# Fitting an antibody to the helical face of KhpA

A surface that mixes hydrocarbon with positive charge poses two problems for a binder: covering the nonpolar groups and accommodating the charged ones beside them. The helical site on KhpA, an RNA-binding protein from Clostridia, presented such a mixture, with lysines and arginines alongside aliphatic residues and a phenylalanine.

KhpA sequence: MSELVLFIAKSLVDNPDAVSVETKQDGDYTVIELHVAEGDMGKVIGKQGRIAKAIRTVVKAASVRENKKYMVEIA

Starting antibody Fv: VH: EVQLEESGPELVKPGASVKISCKASGYMFVLSRMNWLRQKPGQGLEWIGWVITIIIYRNEKFKDKATLTADTSSSIVYMHLSSLTSDDNAVYFCTRTDLTDGPTYWGEGTLLTVSS VL: DILMTQTPLSLPVSLGDQASISCRSSQSLVNEDGIFPLEWYLQKPGQSPTLLIYKGTDRASGVPDRFSGSGSGTDFTLKISRVEAEDLGVYYCFQNTLLPSTFGAGTKLEVK

Predicted starting complex, target first:
């Protein structure tokens, strides 16, 4: 799942080499922390959070295959 | 504009394999769910599987028949169908759902005819 | 697998009538967590299917308000308040929440 988030983020930003993801457990959730260059934050959040919501929707749709719960946090 | 371009009709012999393609244009492929479906003559719709960016799920019913792949840089999904028989005669559709809360778009379908 | 049972399989109507198509799932479909529990499609003769309803109740862009979706749990209904000639064809329900995704067998809406 973190590979999916990394791939999507690298496709959206101007500086893909600065993109990284970290995972941690928080109860039943696997938390995927996404880091991007400061100037790319707007590209992964989008107007009114539209892109961030889409990333979370994509992760949710793909996670049905794994029967696991994920959160995406954008730092 | 969102468009799906499927590969053209295929006429093949029993026992052969075929690889059909679906190219998406006009929107961010990485935020899409791409489906493959089939419709046998005079019958309903069957779901074969989906591609979500780099993640693939194929319906277990088709484990010995269909293999899904994607070229994300070109926005193309592929379906390889093997060991073809006349039971595989159908129109094969690709679809694209925009996961940013958008509609599902349908390709025009790929007619597959396996000669008797 | 999730079985989607549509009734009736054939629905003859007069133009202007109300039509009602039922779809029943073998397991509960849940719209929690933003997953789309049920979609309705219309396939006109010689055409690809087109989306009518998603999330069980939401009309797709350009779909007239004479189409409405309803239901909960395992029982879902598509209603057409006043059937027009352009509404004729085969209607499918589709669940894309649980794997594998499954279609109903279809309901042919036709003029009697």
């Amino acid at each position: 799942m973190s590979e999916l988030v990394l791939f999507i983020a690298k496709s959206l930003v101007d500086n893909p080499d600065a993109v990284s993801v970290e995972t941690k457990q928080d109860g039943d959730y696997t938390v995927i922390e996404l880091h991007v260059a400061e100037g790319d934050m707007g590209k992964v959040i989008g107007k009114q959070g539209r892109i961030a919501k889409a990333i979370r929707t994509v992760v949710k749709a793909a996670s049905v295959r794994e029967n696991k719960k994920y959160m995406v946090e954008i730092a | 504009e969102v468009q799906l371009e499927e590969s053209g009709p295929e006429l093949v012999k029993p026992g052969a394999s075929v690889k059909i393609s679906c190219k998406a244009s006009g929107y961010m492929f990485v935020l899409s769910r791409m489906n493959w479906l089939r419709q046998k003559p005079g019958q309903g719709l069957e779901w074969i599987g989906w591609v979500i960016t780099i993640i693939i799920y194929r319906n277990e019913k088709f484990k010995d028949k269909a293999t899904l792949t994607a070229d994300t840089s070109s926005s193309i999904v592929y379906m390889h169908l093997s060991s073809l028989t006349s039971d595989d005669n159908a129109v094969y559709f690709c679809t694209r759902t925009d996961l940013t809360d958008g509609p599902t778009y349908w390709g025009e379908g790929t007619l597959l005819t396996v000669s008797s | 697998d999730i079985l989607m049972t549509q009734t009736p399989l054939s629905l003859p109507v007069s133009l202007g009538d109300q039509a009602s198509i039922s779809c029943r799932s073998s397991q509960s479909l849940v719209n929690e967590d933003g997953i789309f529990p049920l979609e309705w499609y219309l396939q006109k003769p010689g055409q690809s299917p087109t989306l009518l309803i998603y999330k069980g109740t939401d009309r797709a862009s350009g779909v007239p308000d004479r189409f409405s979706g309803s239901g909960s749990g395992t029982d879902f209904t598509l209603k057409i308040s006043r059937v027009e000639a352009e509404d004729l064809g085969v209607y499918y329900c589709f669940q894309n929440t649980l794997l594998p995704s499954t279609f109903g067998a279809g309901t042919k809406l036709e003029v009697k």

All structures and outcomes here came from a prediction model, not from measurement, and real binding may differ. Antibody residues are marked HC (heavy chain) or LC (light chain) and numbered sequentially along each chain; unmarked residues belong to KhpA. Each mutant was made from the best design so far, called the template.

## The heavy-chain loops and neighboring CDR-L3

Modeling suggested that, upon the replacements HC I54F and LC L99F, the binder retained its affinity for KhpA. Each ring kept its predecessor's partners: Glu3, Leu4 and Phe7 for HC Phe54, and Val64 and Arg65 for LC Phe99. New packing elsewhere, on Ile8, Ala61 and Val64, may have offset losses that included the HC Ile56 backbone hydrogen bond to Arg65 and the LC Asp33 salt bridge to Lys60. The starting design remained the template.

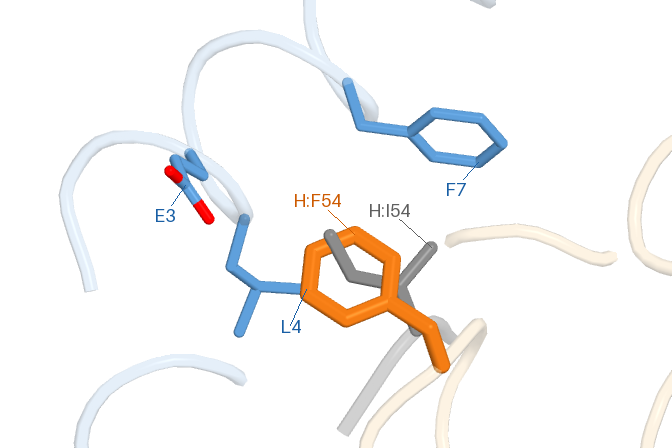
HC I54F beside Glu3, Leu4 and Phe7, with the old side chain in gray, the new one in orange and KhpA residues in blue. Each close-up shows one of several predicted models, with close polar atoms joined by dashes; the text follows the consensus of the predictions, so the two can differ.

Compared with the template, the mutant carrying HC I52V and HC D98Y showed a predicted loss of affinity and was dropped. HC Ile52 had rested on Ala61 and Ala62, whereas the shorter valine met Val58, which HC Leu99 no longer touched. HC position 98 had no stable target contact before or after, although replacing its charge with a ring could have affected the loop indirectly.

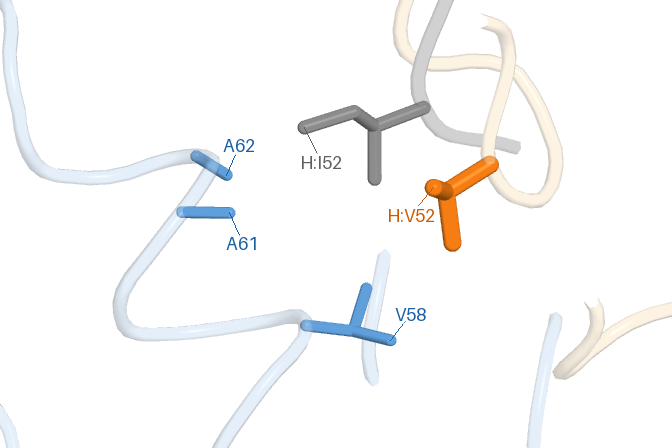
HC I52V with KhpA Val58, Ala61 and Ala62.

With HC L99G and HC G102D included, the binder was expected to outbind the template. HC Leu99 had leaned on Val58; the glycine instead formed a backbone hydrogen bond to Thr57, while HC Leu31 gained packing on Ile51 and Ile55. Removing a bulky side chain may have let CDR-H3 settle against the helix. HC Asp102 found no lasting partner, but its contribution could not be excluded. Both replacements were carried forward.

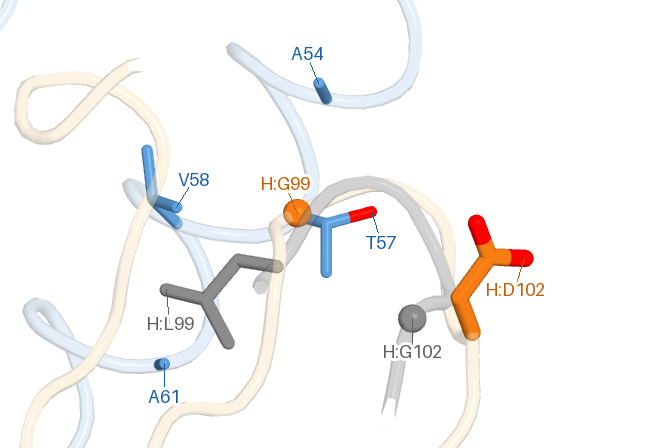
HC L99G and HC G102D with KhpA Ala54, Thr57, Val58 and Ala61.

Upon HC Y57L and LC T97E, the modeled binder lost affinity, and the template was kept. HC Leu57 still lay against Arg65, and LC Glu97 only grazed Val64, as the threonine had. However, HC Trp50 and LC Leu99 both lost contact with Arg65, suggesting looser packing around its long side chain.

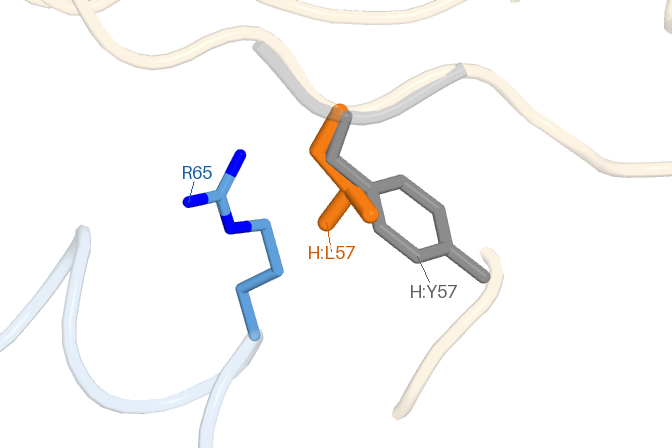
HC Y57L beside KhpA Arg65.

Relative to the template, the mutant with HC V30F and HC I52L showed a large loss of predicted affinity and was rejected. HC Val30 had fitted against Phe7, Ile8 and Ser11, and HC Ile52 against Leu4, Ala61 and Ala62. The mutant could not be placed reliably on KhpA, so crowding by the ring or a mismatch from leucine's different branching remained conjecture.

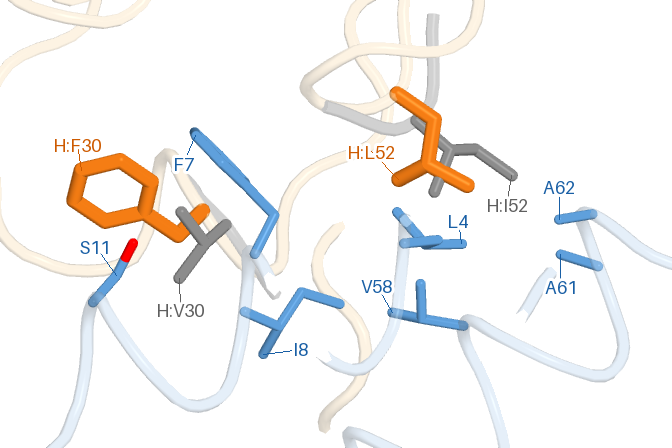
HC V30F and HC I52L with KhpA Leu4, Phe7, Ile8, Ser11, Val58, Ala61 and Ala62.

## CDR-H1, CDR-L1 and the surface around Ala61

When HC M28P and HC R33I were included, the binder was predicted to surpass the template, and it took over that role. HC Arg33 had only brushed Ala61, whereas isoleucine packed against it. A nonpolar side chain plausibly suited this methyl group better than a cation did on an already basic surface. HC Pro28 largely gave up methionine's contact with Leu12, which HC Val30 now reached.

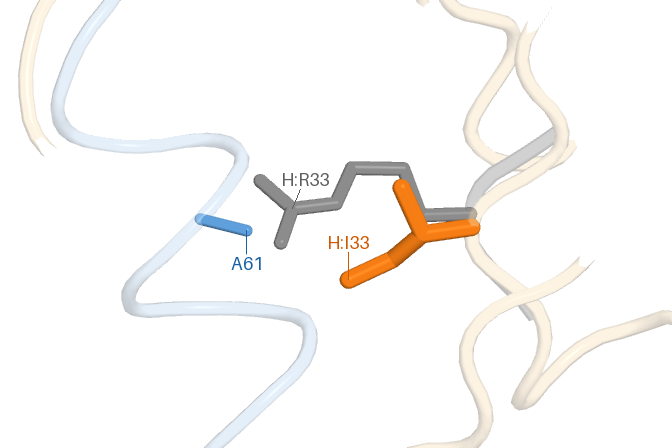
HC R33I beside KhpA Ala61.

Modeling indicated that affinity held roughly steady upon HC I56Y and LC E32Y. LC Glu32 had skimmed Lys60, while the tyrosine spread across Tyr29, Lys60 and Lys69. HC Tyr56 preserved the backbone hydrogen bond to Arg65. The wider coverage may have been cancelled as HC Ile52 left Ala61 and LC Lys55 approached the similarly charged Lys53. Neither replacement was kept.

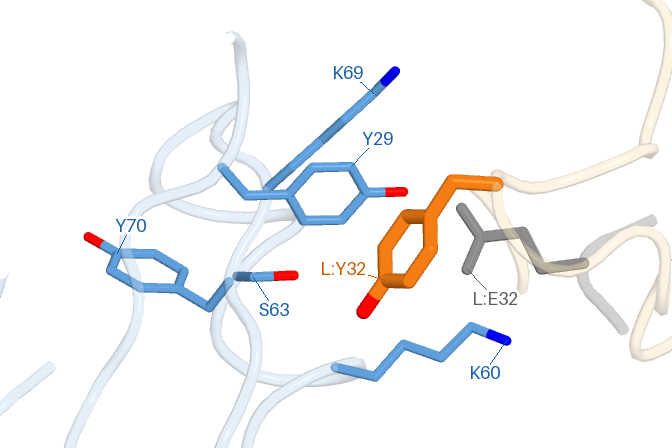
LC E32Y with KhpA Tyr29, Lys60, Ser63, Lys69 and Tyr70, with the old binder superimposed on the new pose.

## The Leu4–Phe7 patch and the edge at Lys53

Against the template, the mutant carrying HC I54Y and LC S101H showed essentially no change in computed affinity and was not adopted. HC Tyr54 kept isoleucine's packing on Leu4 and Phe7 and added hydrogen bonds to the backbone of Glu3 and Leu4, while HC Ile52 lost Leu4. Such bonds may yield little when they merely replace bonds to water. LC position 101 made no consistent contact in either form.

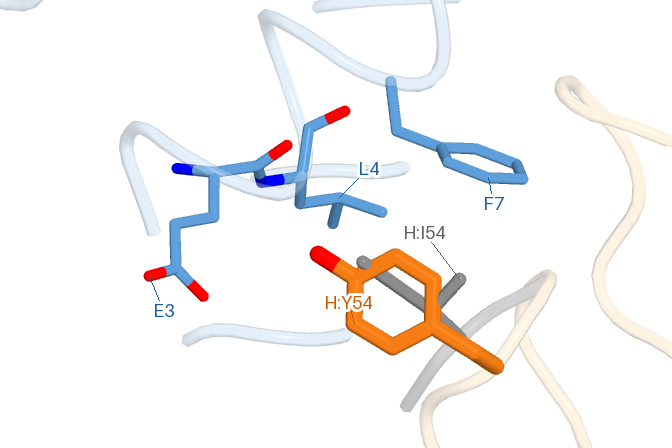
HC I54Y beside KhpA Glu3, Leu4 and Phe7.

With HC T53V and HC P103E present, the binder was expected to bind more tightly than the template, and both were retained. Valine exchanged threonine's hydroxyl for a methyl group and covered Leu4 as well as Phe7, a reasonable match for this nonpolar patch. HC Glu103, like the proline, had no steady partner, but nearby contacts shifted. HC Asp102 took over the Lys53 salt bridge from HC Asp101, and the HC Gly99 backbone gained a hydrogen bond to Lys53. Either replacement could have supplied the benefit.

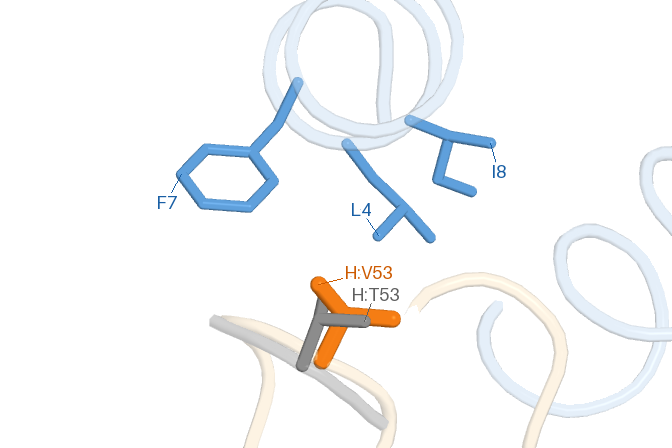
HC T53V with KhpA Leu4, Phe7 and Ile8.

## The helix from Thr57 to Arg65

Modeling suggested that, upon HC I33R and LC L99E, affinity fell sharply. LC Glu99 formed a salt bridge with Arg65 but surrendered leucine's packing on Val64, and the restored HC Arg33 scarcely reached Ala61. Arg65 also lost its contacts with HC Trp50, HC Ile55 and the HC Ile56 backbone. The new charge pair apparently could not repay these losses, and the template stood.

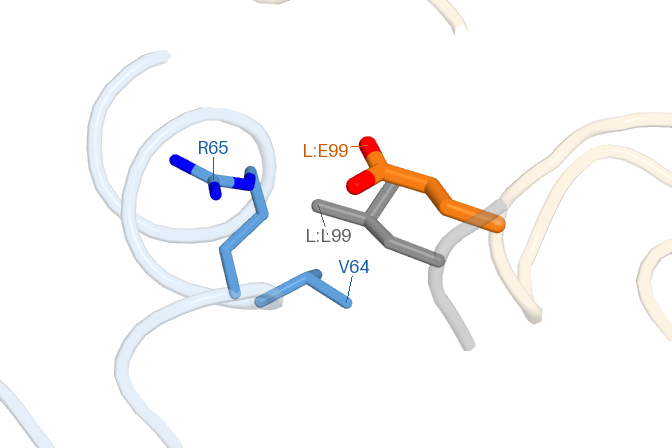
LC L99E beside KhpA Val64 and Arg65.

In comparison to the template, the mutant bearing HC I33V and HC I52Q showed a severe predicted loss of affinity and was discarded. Both isoleucines had contacted Ala61, with HC Ile52 also covering Val58 and Ala62. Shortening one and making the other polar may have undermined this nonpolar cluster, but no dependable bound structure emerged to show how.

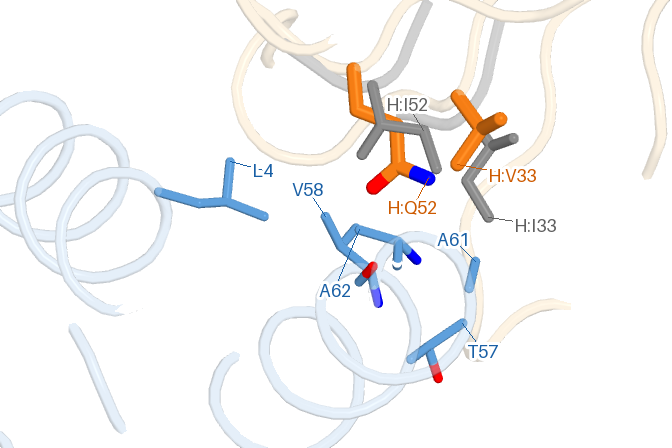
HC I52Q and HC I33V with KhpA Leu4, Thr57, Val58, Ala61 and Ala62, with the mutant superimposed on the earlier design's pose.

With LC G34A and LC F36L included, the binder was expected to track the template closely. LC position 34 had no persistent contact as either residue, and leucine removed only the glancing contact of LC Phe36 with Thr57. Both positions appeared peripheral, and the template was unchanged.

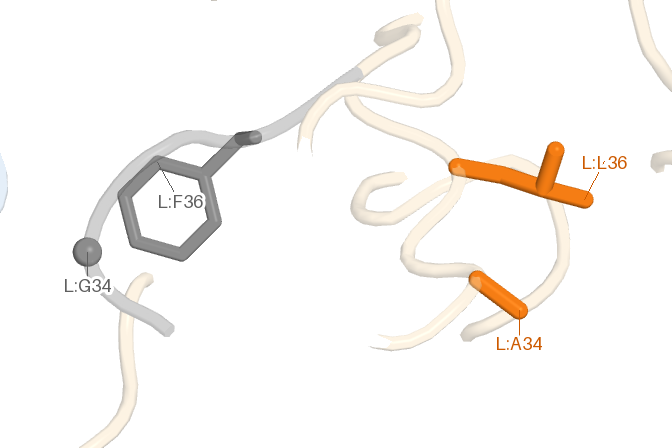
LC G34A and LC F36L, with the old binder superimposed on the new pose and no KhpA residue near enough to draw.

Upon HC I56T and LC L99Y, the binder lost affinity in the model, so neither was kept. HC Thr56 maintained the backbone hydrogen bond to Arg65, whereas LC Tyr99 held Val64 but lost leucine's contact with Arg65. That loss may have outweighed new packing by HC Ile52 on Leu4 and HC Ile55 on Ala62.

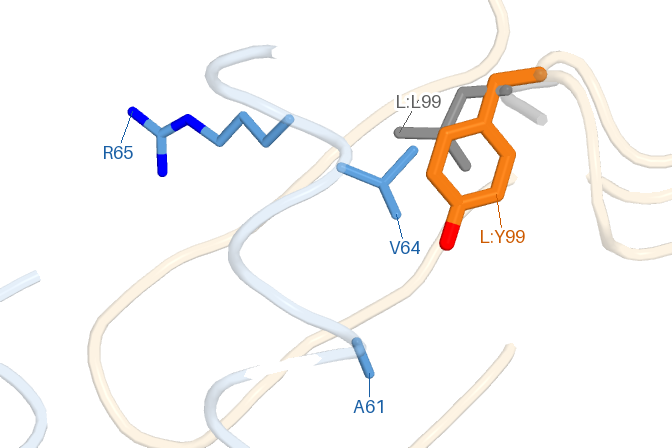
LC L99Y with KhpA Ala61, Val64 and Arg65.

## The surface around Ala54

Compared with the template, the mutant carrying HC S32Y and HC T100Y showed lower predicted affinity and was set aside. HC Tyr100 added Lys53 to threonine's contact with Arg50, while HC Tyr32, like the serine, hardly touched Val58. Meanwhile HC Leu31 lost Ile55, HC Ile33 lost Ala61, and HC Gly99 lost its hydrogen bond to Lys53. The added bulk may have displaced these neighbors.

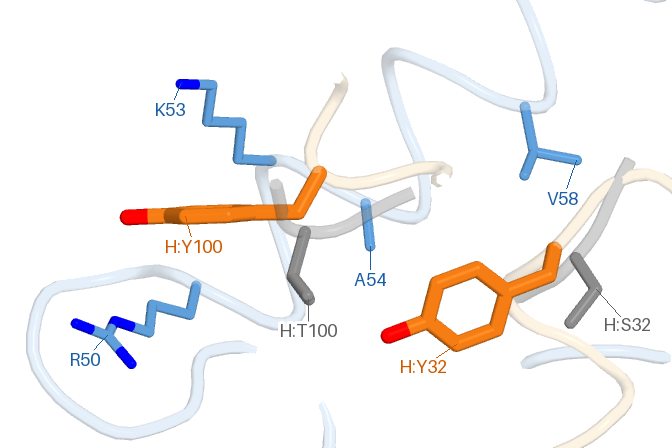
HC T100Y and HC S32Y with KhpA Arg50, Lys53, Ala54 and Val58.

With HC L31M and HC I56L in place, the binder was expected to underperform the template by a wide margin, and it was not retained. HC Met31 kept Leu12, Ile51 and Ala54 but missed Ile55, and HC Val30 lost Leu12. HC Leu56 still bonded to Arg65 through its backbone. Branched leucine may have fitted HC position 31 better, but these modest changes did not explain so large a drop.

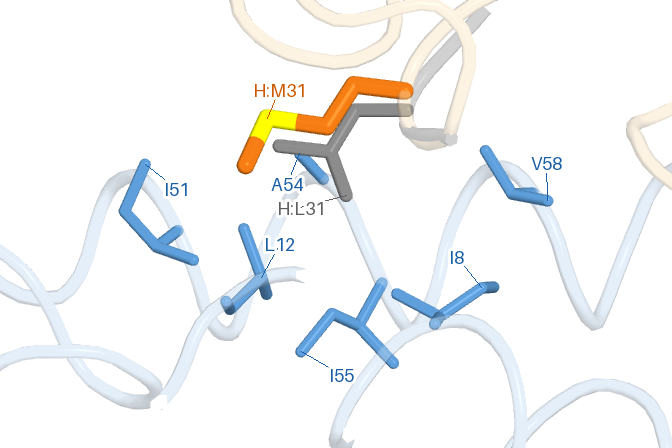
HC L31M with KhpA Ile8, Leu12, Ile51, Ala54, Ile55 and Val58.

## The assembled interface

The best design combined HC M28P, R33I, T53V, L99G, G102D and P103E with an unchanged LC. Its interface was modeled with confidence, and it was predicted to bind far better than the starting antibody.

Final design: VH: EVQLEESGPELVKPGASVKISCKASGYPFVLSIMNWLRQKPGQGLEWIGWVIVIIIYRNEKFKDKATLTADTSSSIVYMHLSSLTSDDNAVYFCTRTDGTDDETYWGEGTLLTVSS VL: DILMTQTPLSLPVSLGDQASISCRSSQSLVNEDGIFPLEWYLQKPGQSPTLLIYKGTDRASGVPDRFSGSGSGTDFTLKISRVEAEDLGVYYCFQNTLLPSTFGAGTKLEVK

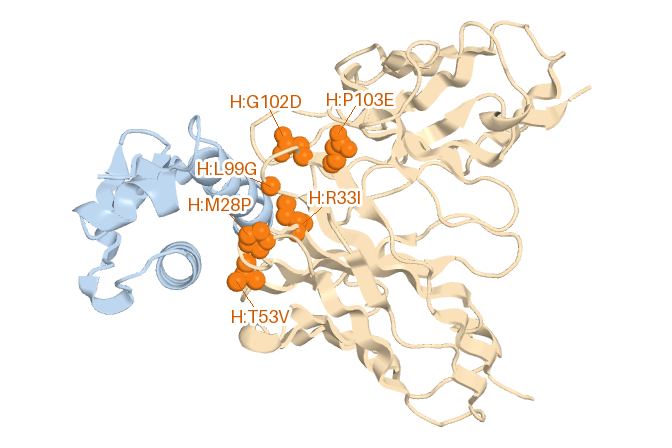
The whole final complex, with KhpA in pale blue, the binder in pale orange and side chains differing from the start as orange spheres.

Because replacements came in pairs, preferences at single positions remained inferences. The predictions favored a core of branched aliphatic side chains: HC Val30 against Phe7, Ile8, Ser11 and Leu12; HC Leu31 against Leu12, Ile51, Ala54 and Ile55; HC Ile33 and HC Ile52 around Ala61; and HC Val53 over Leu4 and Phe7. HC position 54 was more permissive, accepting isoleucine, phenylalanine or tyrosine.

At Lys53 and Thr57, the predictions favored backbone hydrogen bonds from HC Gly99, with acidic HC Asp102 pairing with the lysine. Around Arg65 they favored packing by aromatic HC Trp50 and HC Tyr57 and aliphatic HC Ile55 and LC Leu99, with phenylalanine also tolerated at LC position 99.

They disfavored mutants with rings at HC positions 30, 32 or 100, methionine at HC 31, arginine at HC 33, any tested substitute for HC Ile52, or glutamate or tyrosine at LC 99. Overall, the predictions favored preserving close nonpolar packing over adding a larger side chain or a salt bridge at its expense.